The target is an RloB domain-containing protein from Clostridiaceae.

Target sequence: MAKLNRAGRKHKRNEGTKEAQPGNYLIVTEGTETEVNYFKNIKRIIESSFNNNIIVEKIELDVQGTARSTKVLVNEAIKKRSLKAYSEVWVVFDKDDNQDFDEAISLAKREGLNVAWSNECFELWLLLHFQDLKSAIGRNDYYSKLTTHFKNKNINDGKYNKNINNIFDITSEYVAAAIKRSNALMEDHKKSNIISETKMNPGTKVQDLVSELIQYIK

Starting nanobody (VHH), numbered sequentially along the chain: EVQLAESGGGLVEPGGSLRLSCAASGRSLVFMSMGWGRQAPGKQRELVATIAVGGTTNYVDSVKGRFTISRDNAKNTVYLQMNSLKPEDTAVYYCNAKAIGPDYSPIDSWGQGTQVTVSS

In silico complex, binder last:
């Protein structure tokens, strides 16, 4: 039963020690209902065993034309951070059609926020639960590939969509594989000397947020 | 280590019912995905019913509508209600627990099994 978290010692959760207690988290995203539900699922599991609060905040951005500013999301997270004491603040966003992707990541890091970005989209993180992906693909290709995996594993009646309530539950068996594959992708970009996150396609840092959270449910 | 103890197996006539139980210890069900697998003679073990950490259930086609998996977190116990049993359901049934372990390595534990025989 005893496992140490980031304290580097063996862990014994909440048993009268000063180790491994989750703090309060703020997670700010503009993603789909499936993405929001993913983090809300994890929130519910953690809060069932700990006396902490994880806030998952979806921000609706007013998108004009074909482009939007991800920096607006980062600035909203900075504002919300000032309203309460949080141990960690995370912003979650996709490359998608955003022209300021690299700038938004840089801004968040300078302001002390953590960033869980995906290039091209959050569905990359989900797909990596079931397979590797080495080359960029289109958004509809993500949906098609996820649907095929869902059919093959008899998940969610063989259907993937943007509004799955229990998305963490139905993917959690494969989360270790997803973390490994995501990290391998990022290592491949590093070996290729790709510096711009815009050019890291496919690439994702969602594994960093997920790893941070699931340390408390193991 | 997670430890799993199955019970409730036995001999039953076609069309009958059985309820299997799996008592878990060493770890709370709240943090585990649970399942029931079965292994018929000469065949590989197959998962037939699962219940995820958040309560989502899933079934293979051959048991949908006949089997129901459930959990009682207060008793740290998972159940498989098996109705309308058929001879092809004859197998050793094993409880399965999956969890996220240290360094995110998967934990995948199985019980000792309980025999279910459906025969005239």

All structures and binding effects here are model predictions, and experiments might show something different.

The Ile100Asn mutation compromised predicted affinity for the target. In the starting design, Ile100 in CDR3 rested against target Val175 and Ile214, whereas the asparagine variant could not be placed reliably. A polar amide probably made a poor partner for those aliphatic side chains.

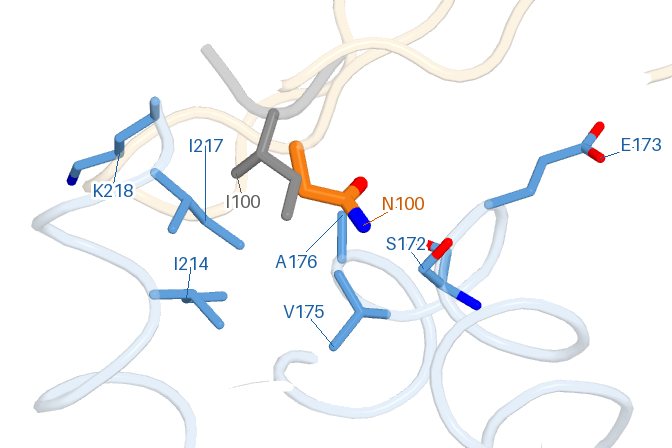
Ile100Asn is laid onto the earlier pose, with the old side chain in gray, the new one in orange and target residues, including Val175 and Ile214, in blue. Here and below, any dashes link polar atoms that lie close in one sampled model; the text goes by what most predictions agree on, which may be fewer bonds.

The Phe31Tyr variant was also built from the starting design and was predicted to be the weaker binder. Phe31 in CDR1 had lain against target Ile45, Ser49 and Ile217, and adding a hydroxyl left no dependable binding pose. Burying that group on a largely nonpolar patch may have been costly.

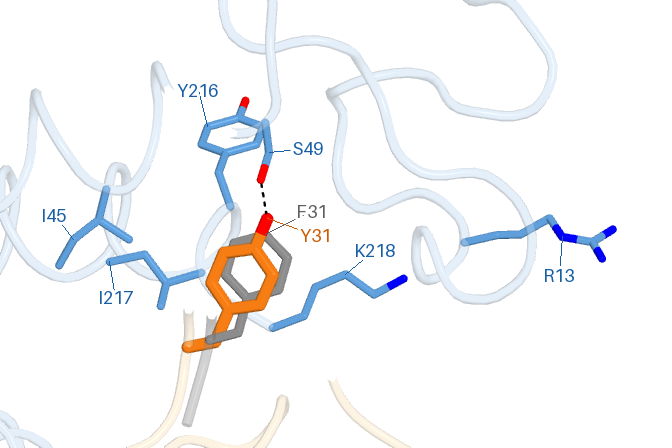
Phe31Tyr is shown with target residues including Ile45, Ser49 and Ile217.

All told, the Phe31His variant bound more weakly in the model. A smaller, more polar ring replaced the phenyl group that had met target Ile45, Ser49 and Ile217, and the placement again became uncertain. Together with tyrosine, this suggested that polar rings did not suit the patch.

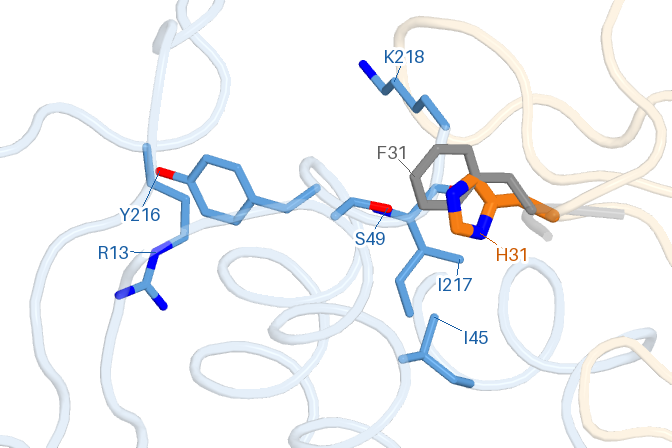
Phe31His is shown near target Ile45, Ser49 and Ile217.

When Tyr104Val was introduced, the predicted complex was far tighter. Tyr104 in CDR3 had contacted target Ile179, Ser211 and Ile214 and hydrogen-bonded to the Ser211 backbone, while valine sat against target Lys180 instead. Binder Lys98 gained a salt bridge with target Glu173, and binder Asn58 a hydrogen bond to the backbone of target Lys153. Packing was lost between binder Arg27 and target Lys218, and between binder Ile100 and target Val175. The benefit may have come from the new polar contacts as much as from valine itself. This variant became the parent sequence.

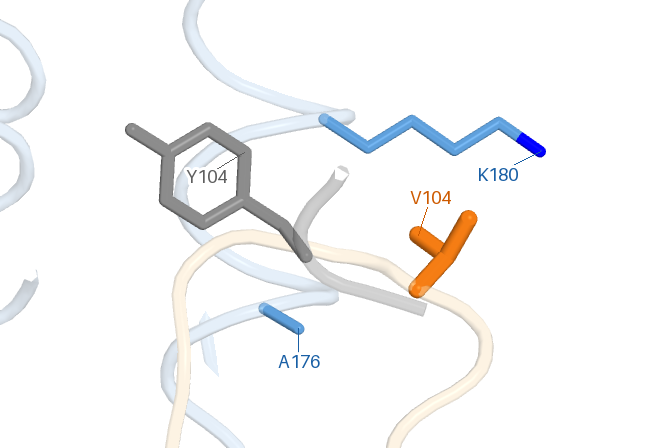
Tyr104Val is shown with target Ala176 and Lys180, with the old binder laid onto the new pose.

Ala52Tyr was predicted to enhance affinity. Ala52 in CDR2 had reached only Asp169 of the target, but tyrosine extended across Asp169, Ile170 and Glu173. Binder Ser33 also began to pack against and hydrogen-bond to target Glu173, although the bond from binder Asn58 to target Lys153 disappeared. The ring plausibly filled space along the helix that a methyl group had left open. The mutation was kept, making Ala52Tyr/Tyr104Val the parent sequence.

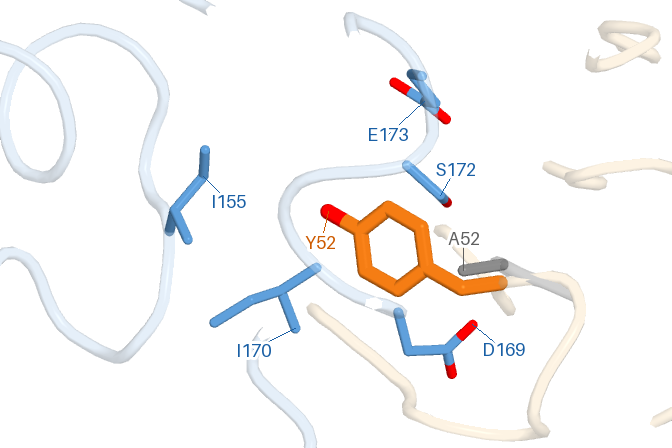
Ala52Tyr is shown with target residues including Asp169, Ile170 and Glu173.

The Ile100Leu mutation severely reduced predicted affinity. In this parent, Ile100 lay against target Ser172, and leucine reached target Phe168 and Ile217 as well. However, binder Ser33 and Tyr52 both lost their hold on target Glu173. Moving the side-chain branch outward may have nudged the binder away from that glutamate, at a cost the extra hydrophobic contact did not repay.

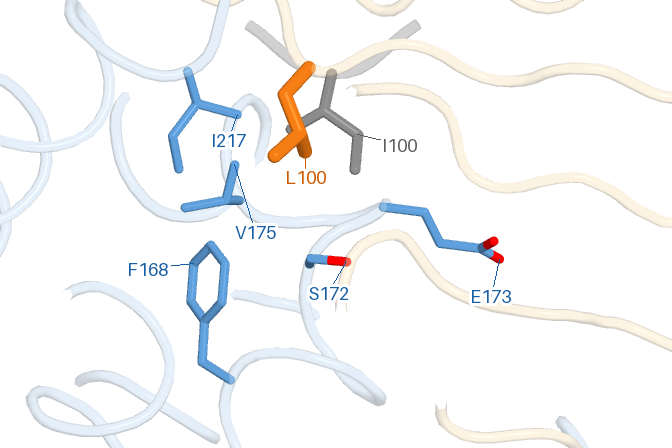
Ile100Leu is shown near target Phe168, Ser172, Glu173 and Ile217.

Built from the same parent sequence, the Tyr52Gly variant was predicted to be much the weaker binder. Where the ring had covered target Asp169, Ile170 and Glu173, glycine only grazed Asp169, and binder Ser33 let go of Glu173. Removing the side chain sacrificed packing and may also have loosened CDR2.

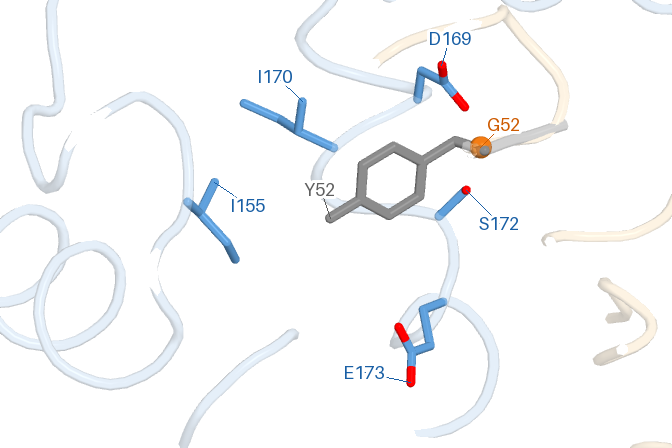
Tyr52Gly is shown alongside target Asp169, Ile170 and Glu173.

Overall, the Asp103Ser variant bound about as well as the parent sequence in the model. Either residue at this CDR3 position merely brushed target Ala176, so the negative charge appeared to contribute little. The mutation was not carried forward.

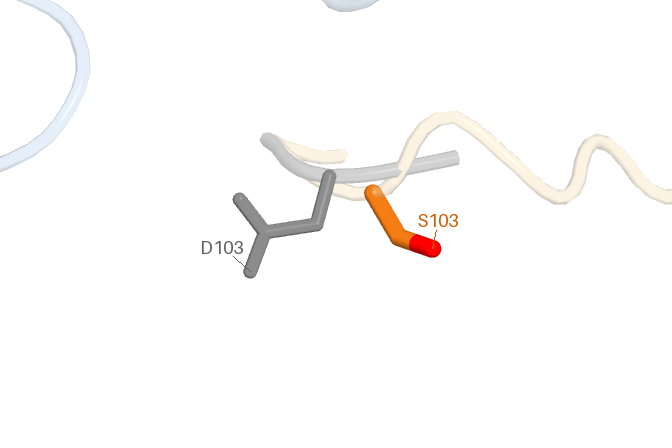
Asp103Ser is shown with no target residue close enough to be drawn.

With Gly54Ser introduced, the modelled complex was far weaker. Gly54 in CDR2 had hydrogen-bonded to target Asp169 through its backbone. Serine still bonded to Asp169, but binder Ser33 and Tyr52 lost their contacts with target Glu173. Glycine permits tight turns and a close backbone approach, and even a small side chain may have disturbed that geometry.

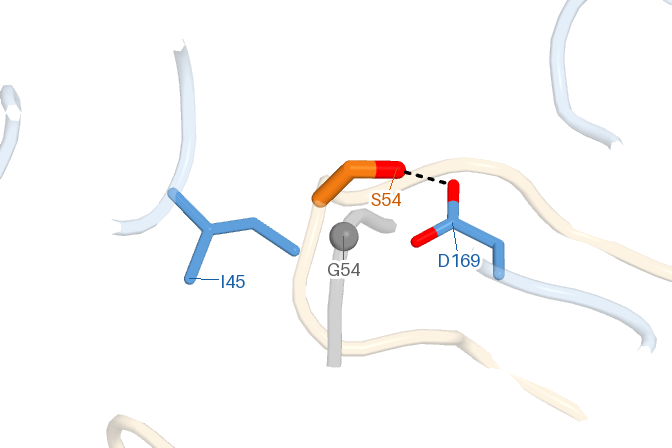
Gly54Ser is shown with target Ile45 and Asp169.

Tyr52Ser was computed to be strongly affinity-reducing. The parent's tyrosine had spanned target Asp169, Ile170 and Glu173, while the serine variant had no trustworthy pose to compare with it. A hydroxyl on a short side chain presumably could not stand in for the broad ring.

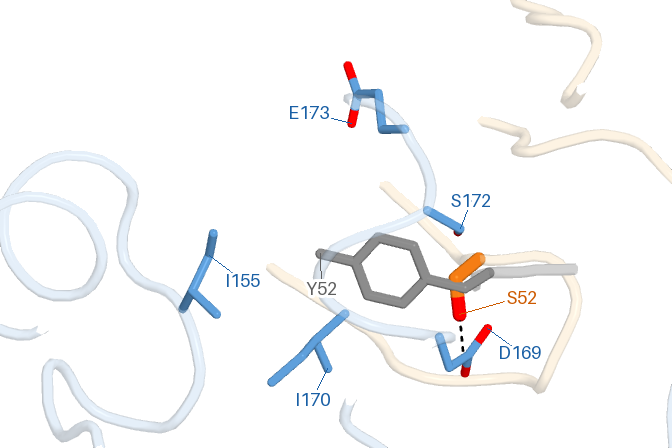
Tyr52Ser is shown near target Asp169, Ile170 and Glu173.

The Gly101Thr mutation left predicted affinity essentially unchanged. Gly101 in CDR3 had skimmed target Val175, Ala176 and Ile214, and threonine made similarly faint contact with target Ala176, Ile214, Ile217 and Lys218. There seemed to be room for a side chain but little for this one to grip, and the parent sequence kept glycine.

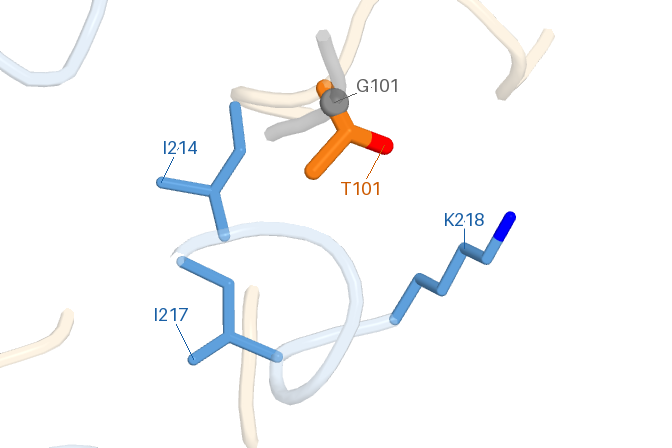
Gly101Thr is shown with target Ile214, Ile217 and Lys218.

The Tyr52Ile variant, made from the same parent, was a far weaker binder by prediction. The ring's packing against target Asp169, Ile170 and Glu173 gave way to an unresolved binding mode. Hydrophobic bulk alone thus seemed insufficient. Since alanine, glycine and serine had also fallen short of tyrosine, its reach and flat shape were the likeliest advantages.

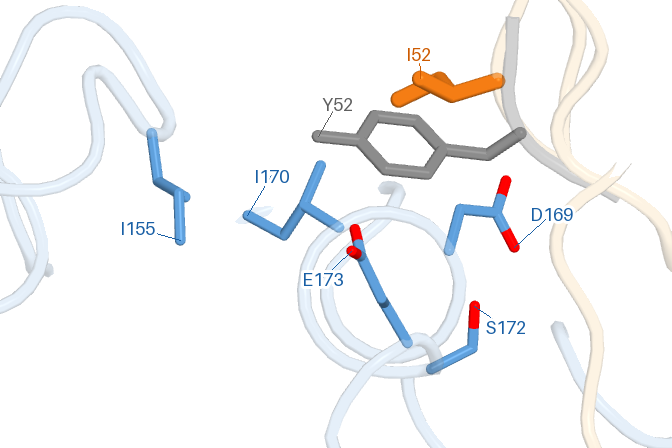
Tyr52Ile is shown with target residues including Asp169, Ile170 and Glu173.

All told, the Thr56Ile variant was predicted to bind far more weakly. Thr56 in CDR2 had hydrogen-bonded to target Asn166 and Asp169, engaged Asp169 through its backbone too, and packed against Asp169 and Ile170. Isoleucine, which is also branched but has no hydroxyl, only leaned on Asn166. The binder shifted, bringing its Val104 onto target Ile214 while its Ser33 and Tyr52 left target Glu173. The threonine hydroxyl probably helped hold the loop in register.

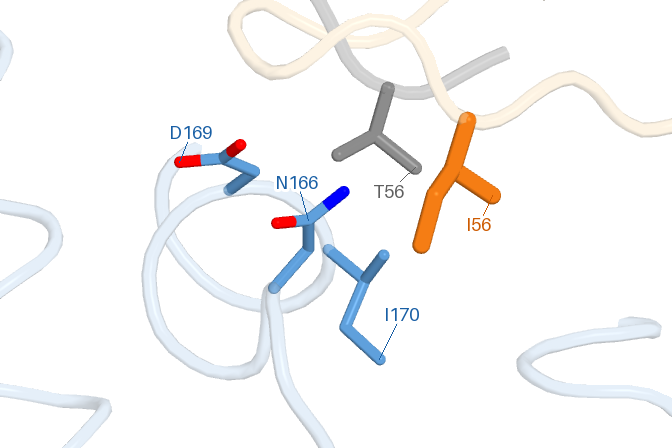
Thr56Ile is shown with target Asn166, Asp169 and Ile170.

When Phe31Ile was introduced, the computed complex was tighter. Phe31 had contacted target Ser49, Ile217 and Lys218 in this parent, yet isoleucine made no lasting contact with the target. Instead the pose moved, and binder Val30, Met32 and Ile100 settled against target Ile217, Ser172 and Val175, respectively. Binder Thr56 stopped packing against target Asp169, binder Ile100 left target Ser172, and the salt bridge from binder Lys64 to target Asp157 broke. Removing the ring, which neither tyrosine nor histidine had done in the starting design, may have let the neighboring CDR1 residues fit better. Phe31Ile/Ala52Tyr/Tyr104Val became the parent sequence.

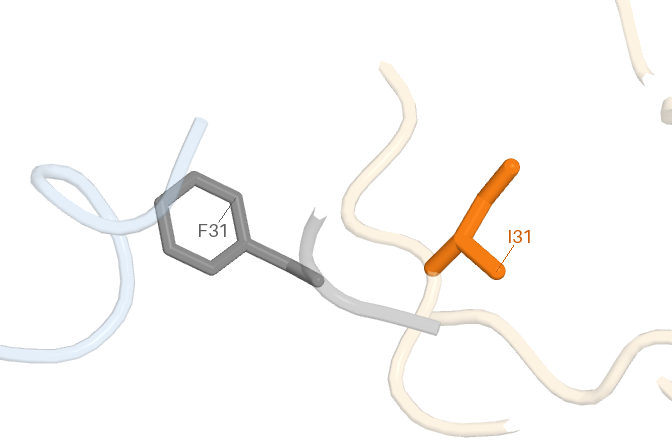
Phe31Ile is shown with the old binder laid onto the new pose and no target residue near enough to be drawn.

Val104Phe was affinity-neutral in the model and was not retained. Val104 had rested on target Ala176 and Ile179, and phenylalanine reached target Ile179, Ser211, Ile214 and Gln215, much as the original tyrosine had. Ring size alone therefore could not explain tyrosine's poorer showing. Its hydroxyl might have mattered, but so might the intervening mutations at binder positions 31 and 52.

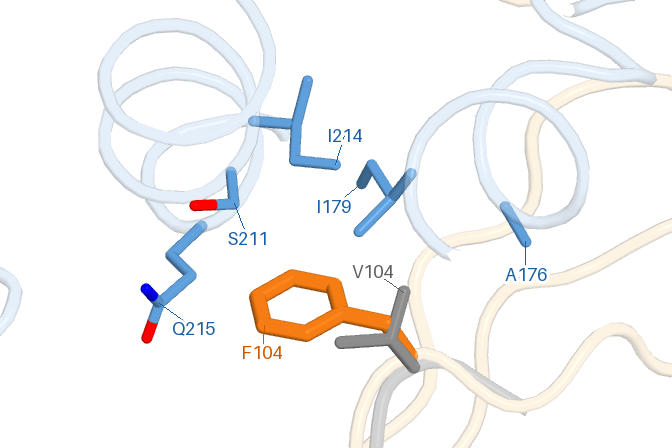
Val104Phe is shown with target Ala176, Ile179, Ser211, Ile214 and Gln215.

The Ser28Asp mutation had little effect on predicted affinity. Neither residue at this CDR1 position engaged the target consistently, so the added charge apparently had no partner to attract or repel. The parent sequence kept serine.

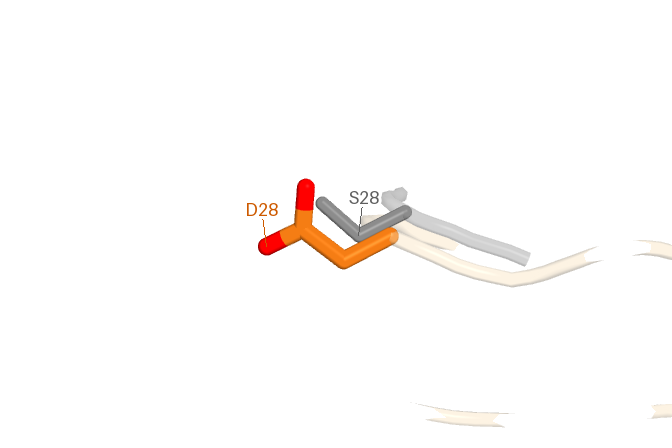
Ser28Asp is shown without target residues, none being close enough to draw.

The Pro106Ser variant was built from that parent sequence and was the weaker binder in the model. Pro106 in CDR3 had lain against target Ala176 and Lys180, whereas serine held no stable contact. The pose shifted, restoring the packing of binder Thr56 against target Asp169 and the salt bridge from binder Lys64 to target Asp157, and bringing binder Ile31 to target Lys218. In exchange, binder Val30, Met32 and Val53 came away from target Ile217, Ser172 and Ile45, respectively. Proline probably supplied both a nonpolar surface and loop rigidity, and it stayed.

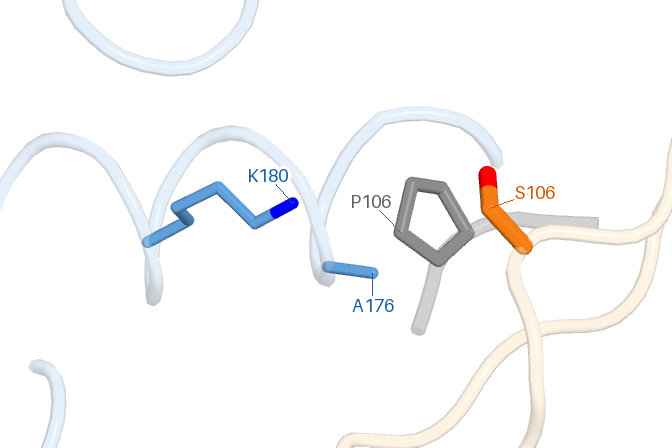
Pro106Ser is shown with target Ala176 and Lys180.

The best design overall was Phe31Ile/Ala52Tyr/Tyr104Val, which had a confidently modelled interface and was predicted to bind far better than the starting nanobody.

Final sequence: EVQLAESGGGLVEPGGSLRLSCAASGRSLVIMSMGWGRQAPGKQRELVATIYVGGTTNYVDSVKGRFTISRDNAKNTVYLQMNSLKPEDTAVYYCNAKAIGPDVSPIDSWGQGTQVTVSS

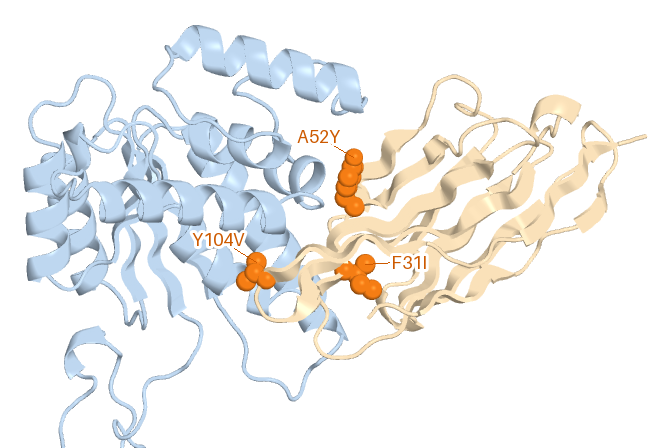
The whole final complex is shown with the target in pale blue, the binder in pale orange and the Phe31Ile/Ala52Tyr/Tyr104Val side chains as orange spheres.

The predictions favored a binder anchored on target Asp169 and Glu173. In the final design, the CDR2 backbone from Val53 to Thr56 hydrogen-bonded to Asp169, with glycine preferred over serine at position 54 and hydroxyl-bearing threonine over isoleucine at 56. Binder position 52 did best with tyrosine's broad ring, which joined binder Ser33 and the positively charged Lys98 around Glu173. Every variant seen to lose the Ser33 and Tyr52 contacts with that glutamate fared far worse, although other contacts changed as well.

Around that center, the models favored nonpolar packing of a particular shape. Binder Ile100 covered target Val175 and Ala176, valine or phenylalanine at 104 met target Ile179, and Pro106 lay on target Ala176 and Lys180. In CDR1, aliphatic isoleucine was preferred at 31, leaving Val30 and Met32 to make the contacts. Binder positions 28, 101 and 103 each tolerated the one substitution tried. The predictions argued against polar rings at 31, small or branched residues at 52, asparagine or leucine at 100, serine at 106 and, at least in the starting background, tyrosine at 104. Above all, they disfavored extra local contact gained at the expense of the hold on target Asp169 and Glu173.